Biochemist: The target is a KOW domain-containing protein from a Clostridia bacterium: MKKKVYPDYGAFCAAVASSRDDGMRGQLVRSRAGHDKGSYYLVLARADDMLYLADGRKRGVKNPKKKNIRHVQVVHQVAADLMTQADAALPSDVEIRAALAKLIKEGE

The starting nanobody, numbered sequentially, is: DVQLQESGGGLVQAGGSLRLSCAASGSVSDLFQMGWWRQAPGKEREFVARIFSGGVTNLADSVKGRFTISIDSAENTLALQMNRLKPEDTAVYYCFASDSRRYWGQGTQVTVSS

The two are predicted to dock like this:
């Protein structure tokens, strides 16, 4: 098992290991700022005010986008079946894409 | 695919130490985490310790200060050093690894006698 090499990886792993009650895991959010304004993501983990986000396309689960929570809109949709992660396993990019499509459709 | 093989289980007296090993083979470079879970008779499988590919470790509260998890990256061998063992540590210990899939070893028995 080789170490992943990017600046936030250690912090992401630590956030995944923390209690999911504090982590917003599976929460649907929409970016409200930056180049990706309007994009939808699922939250994989949270550390303080920083969220680790994935869409399973441009930002896969192993290279999540890091955004401050004030730069996203929390949408009232949660991928509950993706939040069951007692073993800290991550969903696949395919599962993320499917969950996003379903949750966005339900919010219409 | 990833294959996991545990070793090092056995019988030990309370207060003693034991070191478990888990050899990983196959597509190991893409693993996100490796770790240990345990299951005592009549109980649910419970988390013991994990190490992420980035080196971050996480231990269950019940074993903090007594157990240490480490990995030999050259050999892809996970180790669990168990010190100050108690009878309640008696269980089958399973090696676990994950990427988007979950991999389990067959388990190794640890028995701690009074």
């Amino acid at each position: 098992m080789k170490k992943k090499v990017y600046p936030d990886y250690g912090a992401f792993c630590a956030a995944v290991a923390s209690s999911r009650d504090d982590g917003m895991r599976g929460q649907l959010v929409r970016s409200r700022a930056g180049h990706d304004k309007g994009s939808y993501y699922l939250v994989l983990a949270r550390a303080d005010d920083m969220l680790y986000l994935a869409d399973g396309r441009k930002r896969g689960v192993k290279n999540p986008k890091k955004k401050n929570i004030r730069h996203v809109q929390v949408v009232h949709q949660v991928a509950a079946d993706l939040m069951t992660q007692a073993d800290a396993a991550l969903p696949s990019d395919v599962e993320i894409r499917a969950a996003l499509a379903k949750l966005i459709k339900e919010g219409e | 695919d990833v294959q996991l093989q545990e070793s090092g289980g056995g019988l030990v007296q309370a207060g003693g130490s034991l070191r478990l090993s888990c050899a990983a083979s196959g597509s190991v470079s893409d693993l996100f985490q490796m770790g240990w879970w345990r299951q005592a008779p009549g109980k649910e499988r419970e988390f013991v310790a994990r190490i992420f590919s980035g080196g971050v470790t996480n231990l269950a509260d019940s074993v903090k200060g007594r157990f240490t998890i480490s990995i030999d990256s050259a050999e892809n061998t996970l180790a669990l050093q168990m010190n100050r063992l108690k009878p309640e540590d008696t269980a089958v210990y399973y090696c676990f690894a994950s990427d988007s899939r979950r991999y389990w070893g067959q388990g190794t028995q640890v028995t701690v006698s009074s």

Structural biologist: Every structure and binding change here is a computer prediction, not a measurement.

Biochemist: The binder's Ser29 grazes target Lys2, and its Ser100 rests on target Ser92. Would S29F/S100D be an upgrade?

Structural biologist: No, a large predicted downgrade. Asp100 still meets Ser92, but Phe29 finds no steady partner. The binder shifts, losing contacts that include its Ser53 hydrogen bond to target Tyr9. Either swap could be responsible.

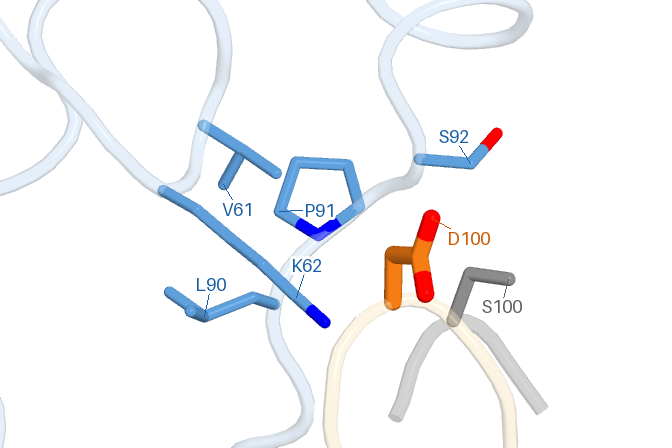
S100D near target Lys62, Leu90 and Ser92, with the old side chain gray, the new one orange and target residues blue. Here and below, any dashes link polar atoms that lie close in one sampled model; some don't hold up in repeat predictions, and the text doesn't count them.

Biochemist: Phe52, in the binder's CDR2, packs against target Cys13, Val16, Ala17 and Ala88. Rate F52Y/S100V, which also replaces the serine touching Ser92.

Structural biologist: Very harmful, most likely. The model cannot place this variant reliably, so there are no contacts to explain why.

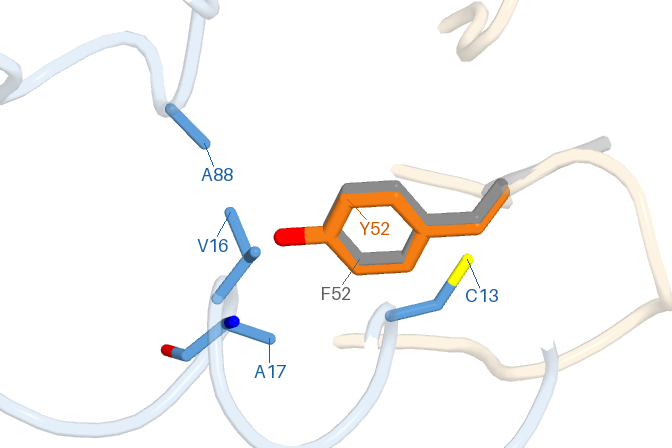
F52Y overlaid on the parent's pose, beside target Cys13, Val16, Ala17 and Ala88.

Biochemist: The binder's Ser53 touches target Met1 and hydrogen-bonds to Tyr9. Changing it along with that same phenylalanine, is F52Y/S53K an improvement or a regression?

Structural biologist: A predicted improvement, and it becomes the parent sequence. In a shifted pose, Tyr52 touches only Ala17, Lys53 lies against Tyr9 and Cys13, and the binder's Asp30 gains a backbone hydrogen bond to Tyr9. Lysine's long hydrocarbon stretch may suit this helix face, though neither swap earns the credit alone.

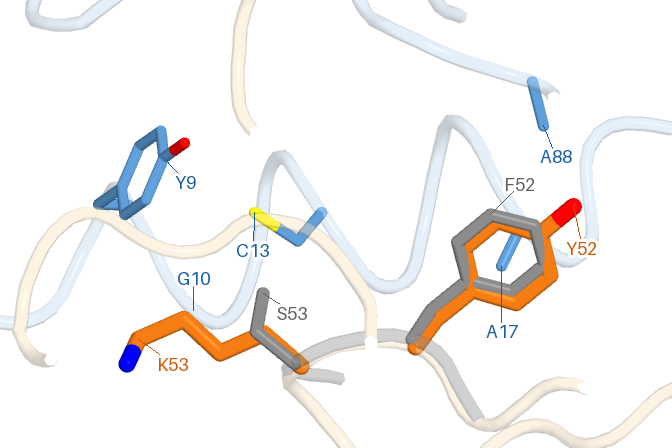
S53K and F52Y near target Tyr9, Cys13 and Ala17, with the old binder overlaid on the new pose.

Biochemist: Now the binder's Tyr52 sits on target Ala17, and its Phe96, in CDR3, on Asp87. How does Y52G/F96Y affect the bound state?

Structural biologist: It is predicted to be strongly destabilised, with no dependable pose. Glycine removes a packing ring and tyrosine adds a polar hydroxyl; either might matter.

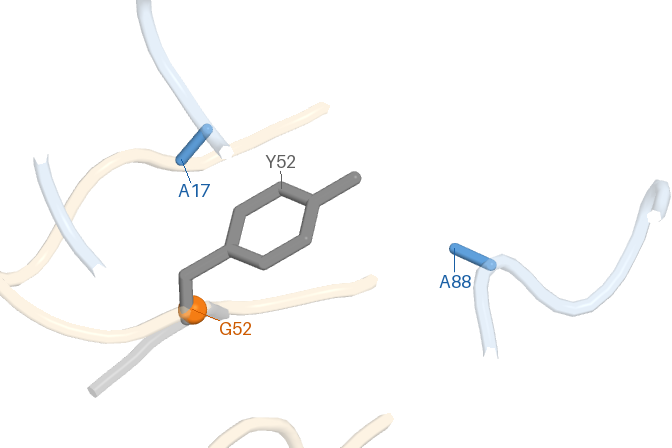
Y52G overlaid on the parent's pose, near target Ala17 and Ala88.

Biochemist: Suppose S100Y alone replaces the binder's serine against target Ser92. Is that an upgrade?

Structural biologist: No, a large computed downgrade. The binder moves, and Tyr100 ends up against target Ile69, with a backbone hydrogen bond to Arg46. The ring may fit poorly where serine sat, and new contacts elsewhere need not compensate.

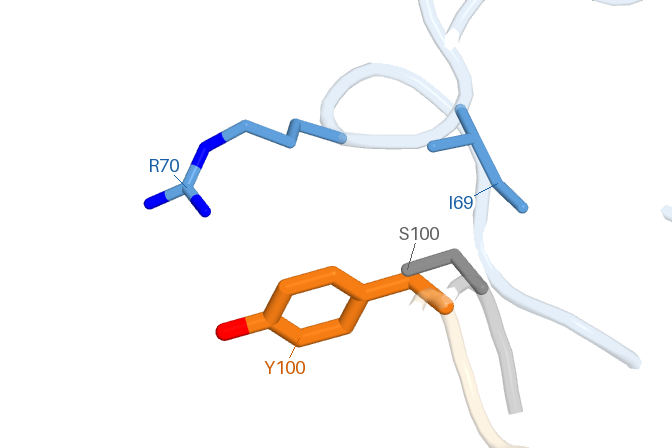
S100Y near target Ile69 and Arg70, with the old binder overlaid on the new pose.

Biochemist: Phe32, in the binder's CDR1, packs on target Cys13, Val16 and Leu90. Rate F32I/S100Y, again changing the serine beside Ser92.

Structural biologist: Very harmful, the model says. Ile32 keeps Cys13 and Leu90 but misses Val16, while Tyr100 touches target Val61, Lys62 and Ser92. Isoleucine may span this hydrophobic patch less well, but S100Y already fares badly alone.

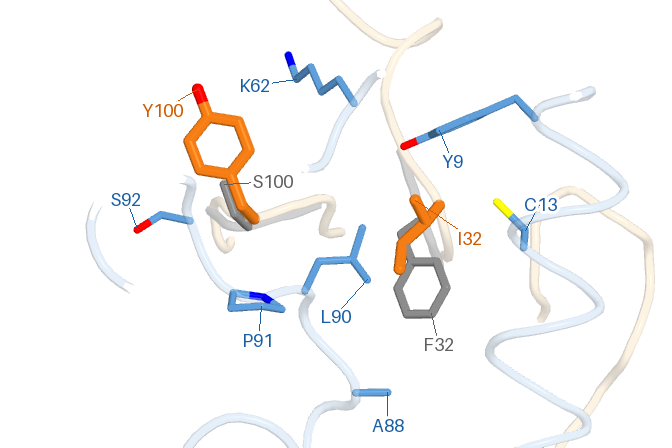
F32I and S100Y among target Cys13, Lys62, Leu90 and Ser92.

Biochemist: The binder's Gln33 hydrogen-bonds to the backbone of target Asp87 and Ala88, and Ser100 still meets Ser92. Does Q33N/S100T improve on the parent sequence or regress?

Structural biologist: It regresses sharply in the prediction, and its placement is uncertain. Asparagine is one carbon shorter and may not reach that backbone, although threonine's added methyl could also contribute.

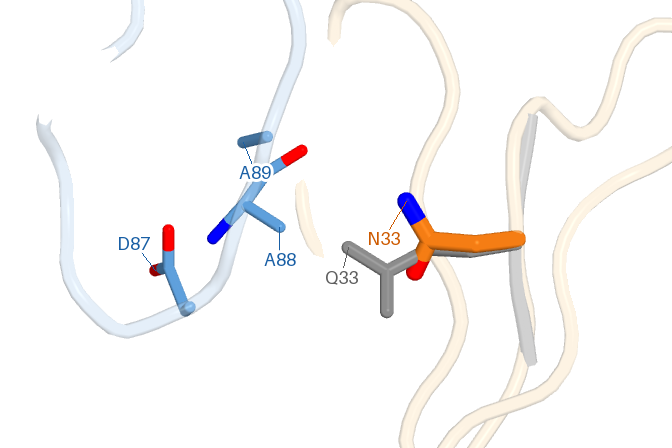
Q33N overlaid on the parent's pose, beside target Asp87, Ala88 and Ala89.

Biochemist: The binder's Arg101 lies near target Lys62, positive beside positive, and Tyr52 rests on Ala17. What does Y52W/R101P do to the bound state?

Structural biologist: It is heavily destabilised in the model, which settles on no clear arrangement. Any relief from charge repulsion may be outweighed by tryptophan's bulk or proline's constraint on CDR3.

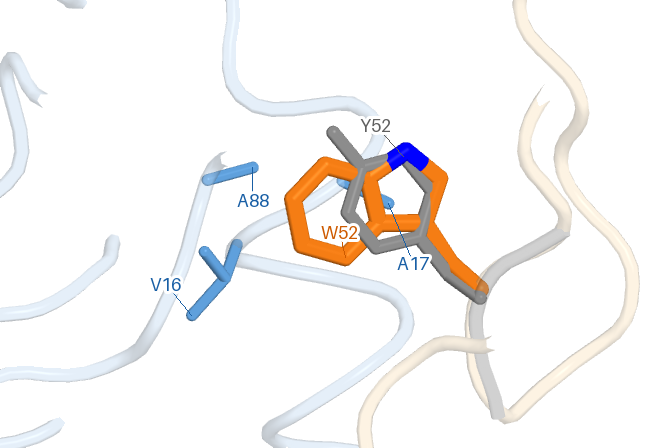
Y52W overlaid on the parent's pose, near target Val16, Ala17 and Ala88.

Biochemist: The binder's Ser29 now just brushes target Tyr9. Would S29A/Y52F, which also restores phenylalanine against Ala17, be an upgrade?

Structural biologist: No, a large predicted downgrade. Ala29 has no stable contact, Phe52 touches Ala17 and Ala88, and the binder's Arg102 gains a hydrogen bond to target Gln85. These contacts don't explain the drop.

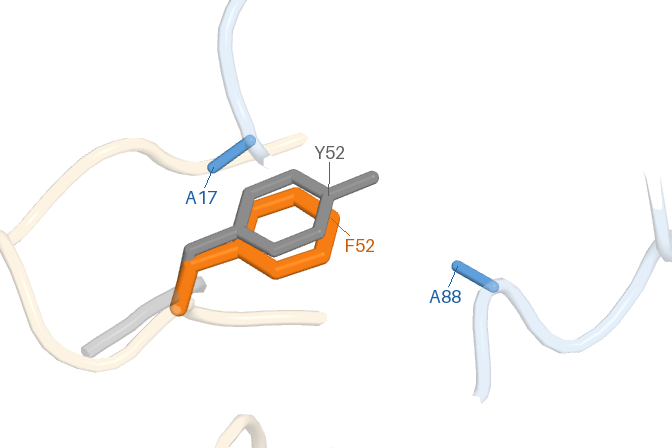
Y52F beside target Ala17 and Ala88.

Biochemist: The binder's Leu31 hardly touches target Tyr9. How do you rate L31G?

Structural biologist: Very harmful, most likely. Gly31 only skims Tyr9 and Cys13. Its neighbour Asp30 picks up other contacts but loses its backbone hydrogen bond to Tyr9 and its salt bridge to target Lys62. Leucine probably helps shape CDR1, so a residue can matter while scarcely touching the target.

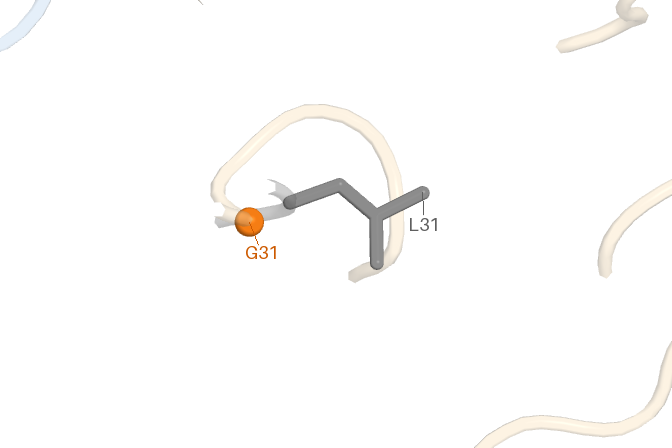
L31G, with no target residue close enough to be drawn.

Biochemist: The binder's Asp99 forms a salt bridge with target Lys62 and a backbone-to-backbone hydrogen bond with Leu90. Is D99W an improvement or a regression?

Structural biologist: A major predicted regression, without a trustworthy pose. Tryptophan cannot form that salt bridge, and its bulk may disturb the backbone pairing.

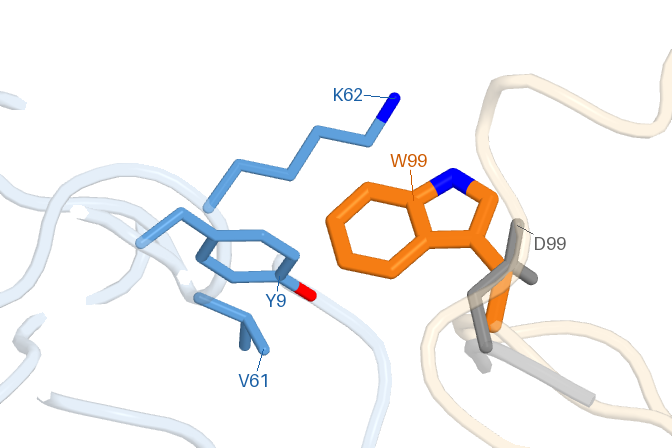
D99W near target Tyr9, Val61 and Lys62.

Biochemist: Back to the binder's Phe32, on target Cys13, Val16 and Leu90, and Ser100, on Ser92. How would you characterise the bound state with F32V/S100D?

Structural biologist: Destabilised, by a plain rather than large predicted margin. Val32 misses Val16, and the binder's Gln33 loses its bond to target Ala88. Asp100 packs on Val61 and Leu90 and forms a salt bridge with Lys62, which may partly offset those losses.

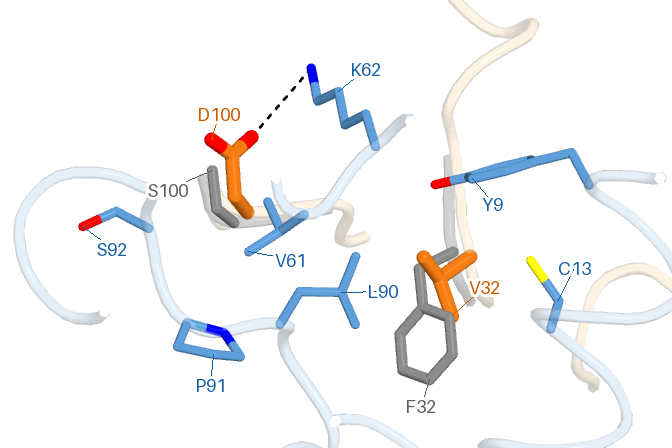
F32V and S100D among target Cys13, Val61, Lys62 and Leu90.

Biochemist: Suppose F96L replaces the binder's ring against target Asp87. Would that upgrade binding?

Structural biologist: No, the model expects a large downgrade and cannot position the binder with confidence. Leucine is also hydrophobic, so the flat ring's shape may be what counts, against the target or in supporting CDR3.

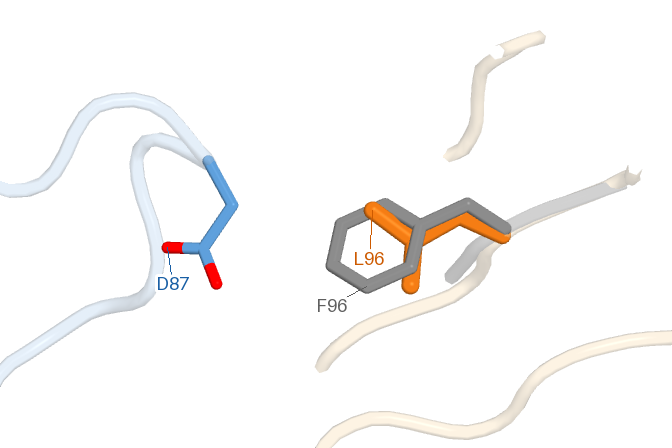
F96L overlaid on the parent's pose, beside target Asp87.

Biochemist: Rate F32Y/D99W, changing the binder's ring on target Cys13, Val16 and Leu90 and its aspartate paired with Lys62.

Structural biologist: Very harmful by prediction, with the pose unresolved. D99W does that by itself, so this says little about tyrosine at 32.

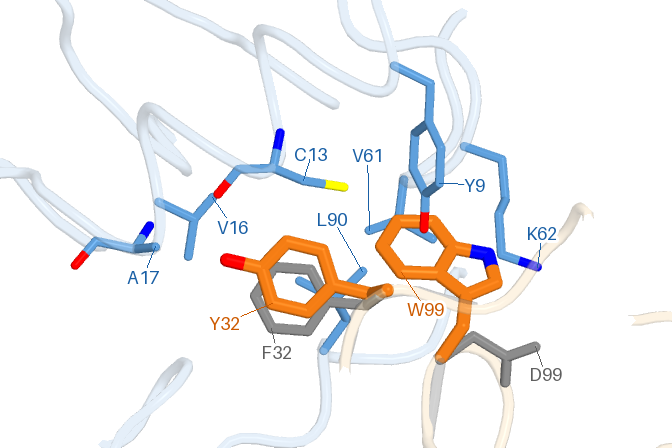
F32Y and D99W overlaid on the parent's pose, near target Cys13, Val16, Lys62 and Leu90.

Biochemist: The binder's Lys53 packs on target Tyr9 and Cys13. Its Arg102 touches Ala89 and forms a salt bridge with Asp87. Is K53P/R102P an improvement or a regression?

Structural biologist: A steep computed regression, with no reliable placement. The prolines remove two long contacting side chains and may distort both loops; their shares can't be separated.

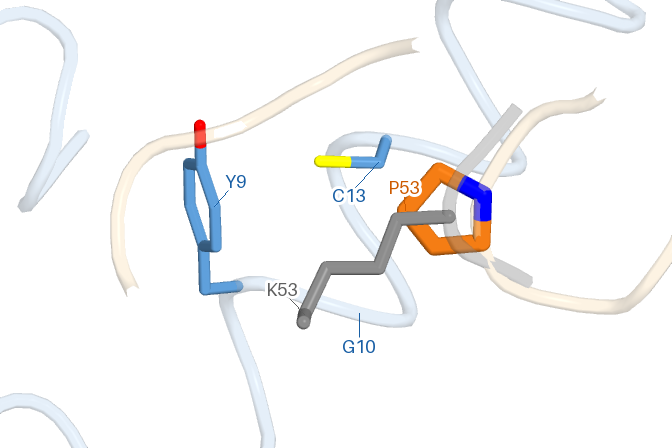
K53P overlaid on the parent's pose, beside target Tyr9, Gly10 and Cys13.

Biochemist: Take again the binder's Gln33, bonded to the target's Asp87 and Ala88 backbone, and Ser100, on Ser92. What is the impact of Q33N/S100V on the bound state?

Structural biologist: Strong predicted destabilisation, again without a settled pose. This echoes Q33N/S100T, but both shorten residue 33 and put a branched side chain at 100, so the cause stays open.

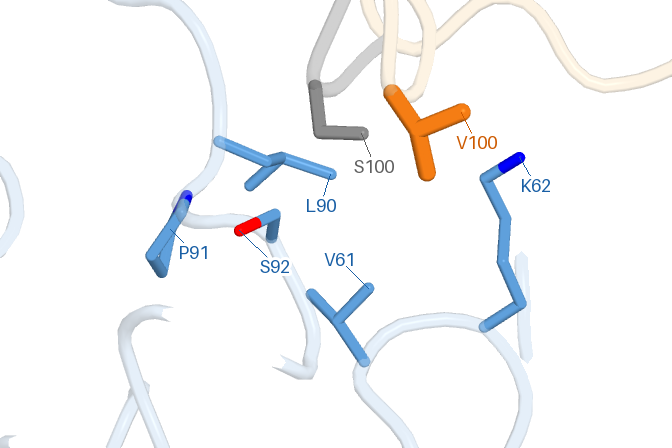
S100V overlaid on the parent's pose, near target Lys62, Leu90 and Ser92.

Biochemist: The binder's Asp30 has a salt bridge with target Lys62 and a backbone hydrogen bond to Tyr9. Would D30Y be an upgrade?

Structural biologist: Yes, a predicted upgrade, and it is carried forward. Tyr30 keeps the backbone bond, packs on target Val5, Tyr6, Tyr9 and Lys62, and hydrogen-bonds to Tyr6's backbone. The pose shifts, and the binder's Trp37 and Arg50 lose their contacts around target Ala86. Broad aromatic packing apparently outweighs those losses and the salt bridge.

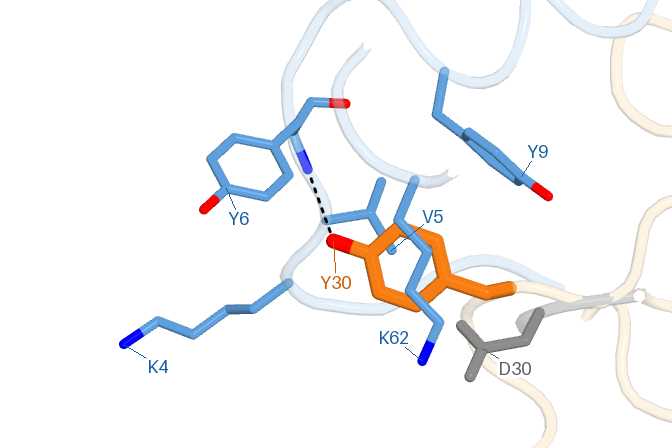
D30Y among target Val5, Tyr6, Tyr9 and Lys62.

Biochemist: Which design is best overall?

Structural biologist: The one carrying D30Y/F52Y/S53K, predicted to bind better than the start, with a moderately confident interface: DVQLQESGGGLVQAGGSLRLSCAASGSVSYLFQMGWWRQAPGKEREFVARIYKGGVTNLADSVKGRFTISIDSAENTLALQMNRLKPEDTAVYYCFASDSRRYWGQGTQVTVSS

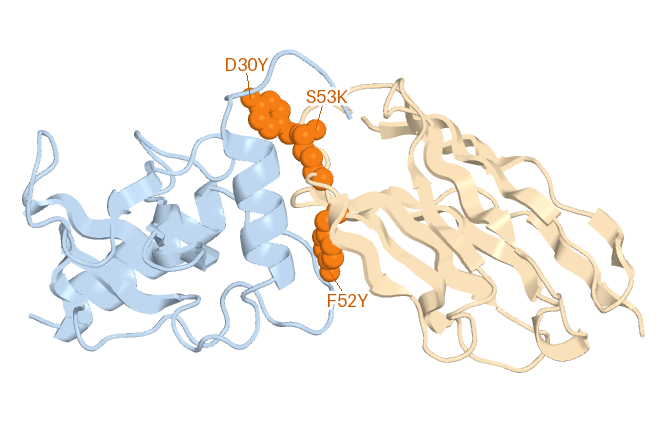
The whole final complex, with the target pale blue, the binder pale orange and side chains that differ from the start as orange spheres.

Biochemist: What does this target want from a binder?

Structural biologist: The predictions favor tyrosine at binder position 30, covering target Val5, Tyr6 and Tyr9, and Phe32 spanning Cys13, Val16 and Leu90. Along the target's helix, they favor the binder's Tyr52 and Lys53 as a pair, with Val56 on Ala14 and Ala17.

The target's loop from Asp87 to Ser92 suits polar partners: the binder's Gln33 and Asp99 bonding to its backbone, a small Ser100 against Ser92, and Arg102 pairing with Asp87. Leu31 and Phe96 are worth keeping, perhaps for support.

The clearest things to avoid, each predicted harmful alone, are glycine at 31, leucine at 96, tryptophan at 99 and tyrosine at 100. Shorter side chains at 32 or 33 and prolines in the contacting loops also look unfavorable, though that evidence comes only from paired swaps.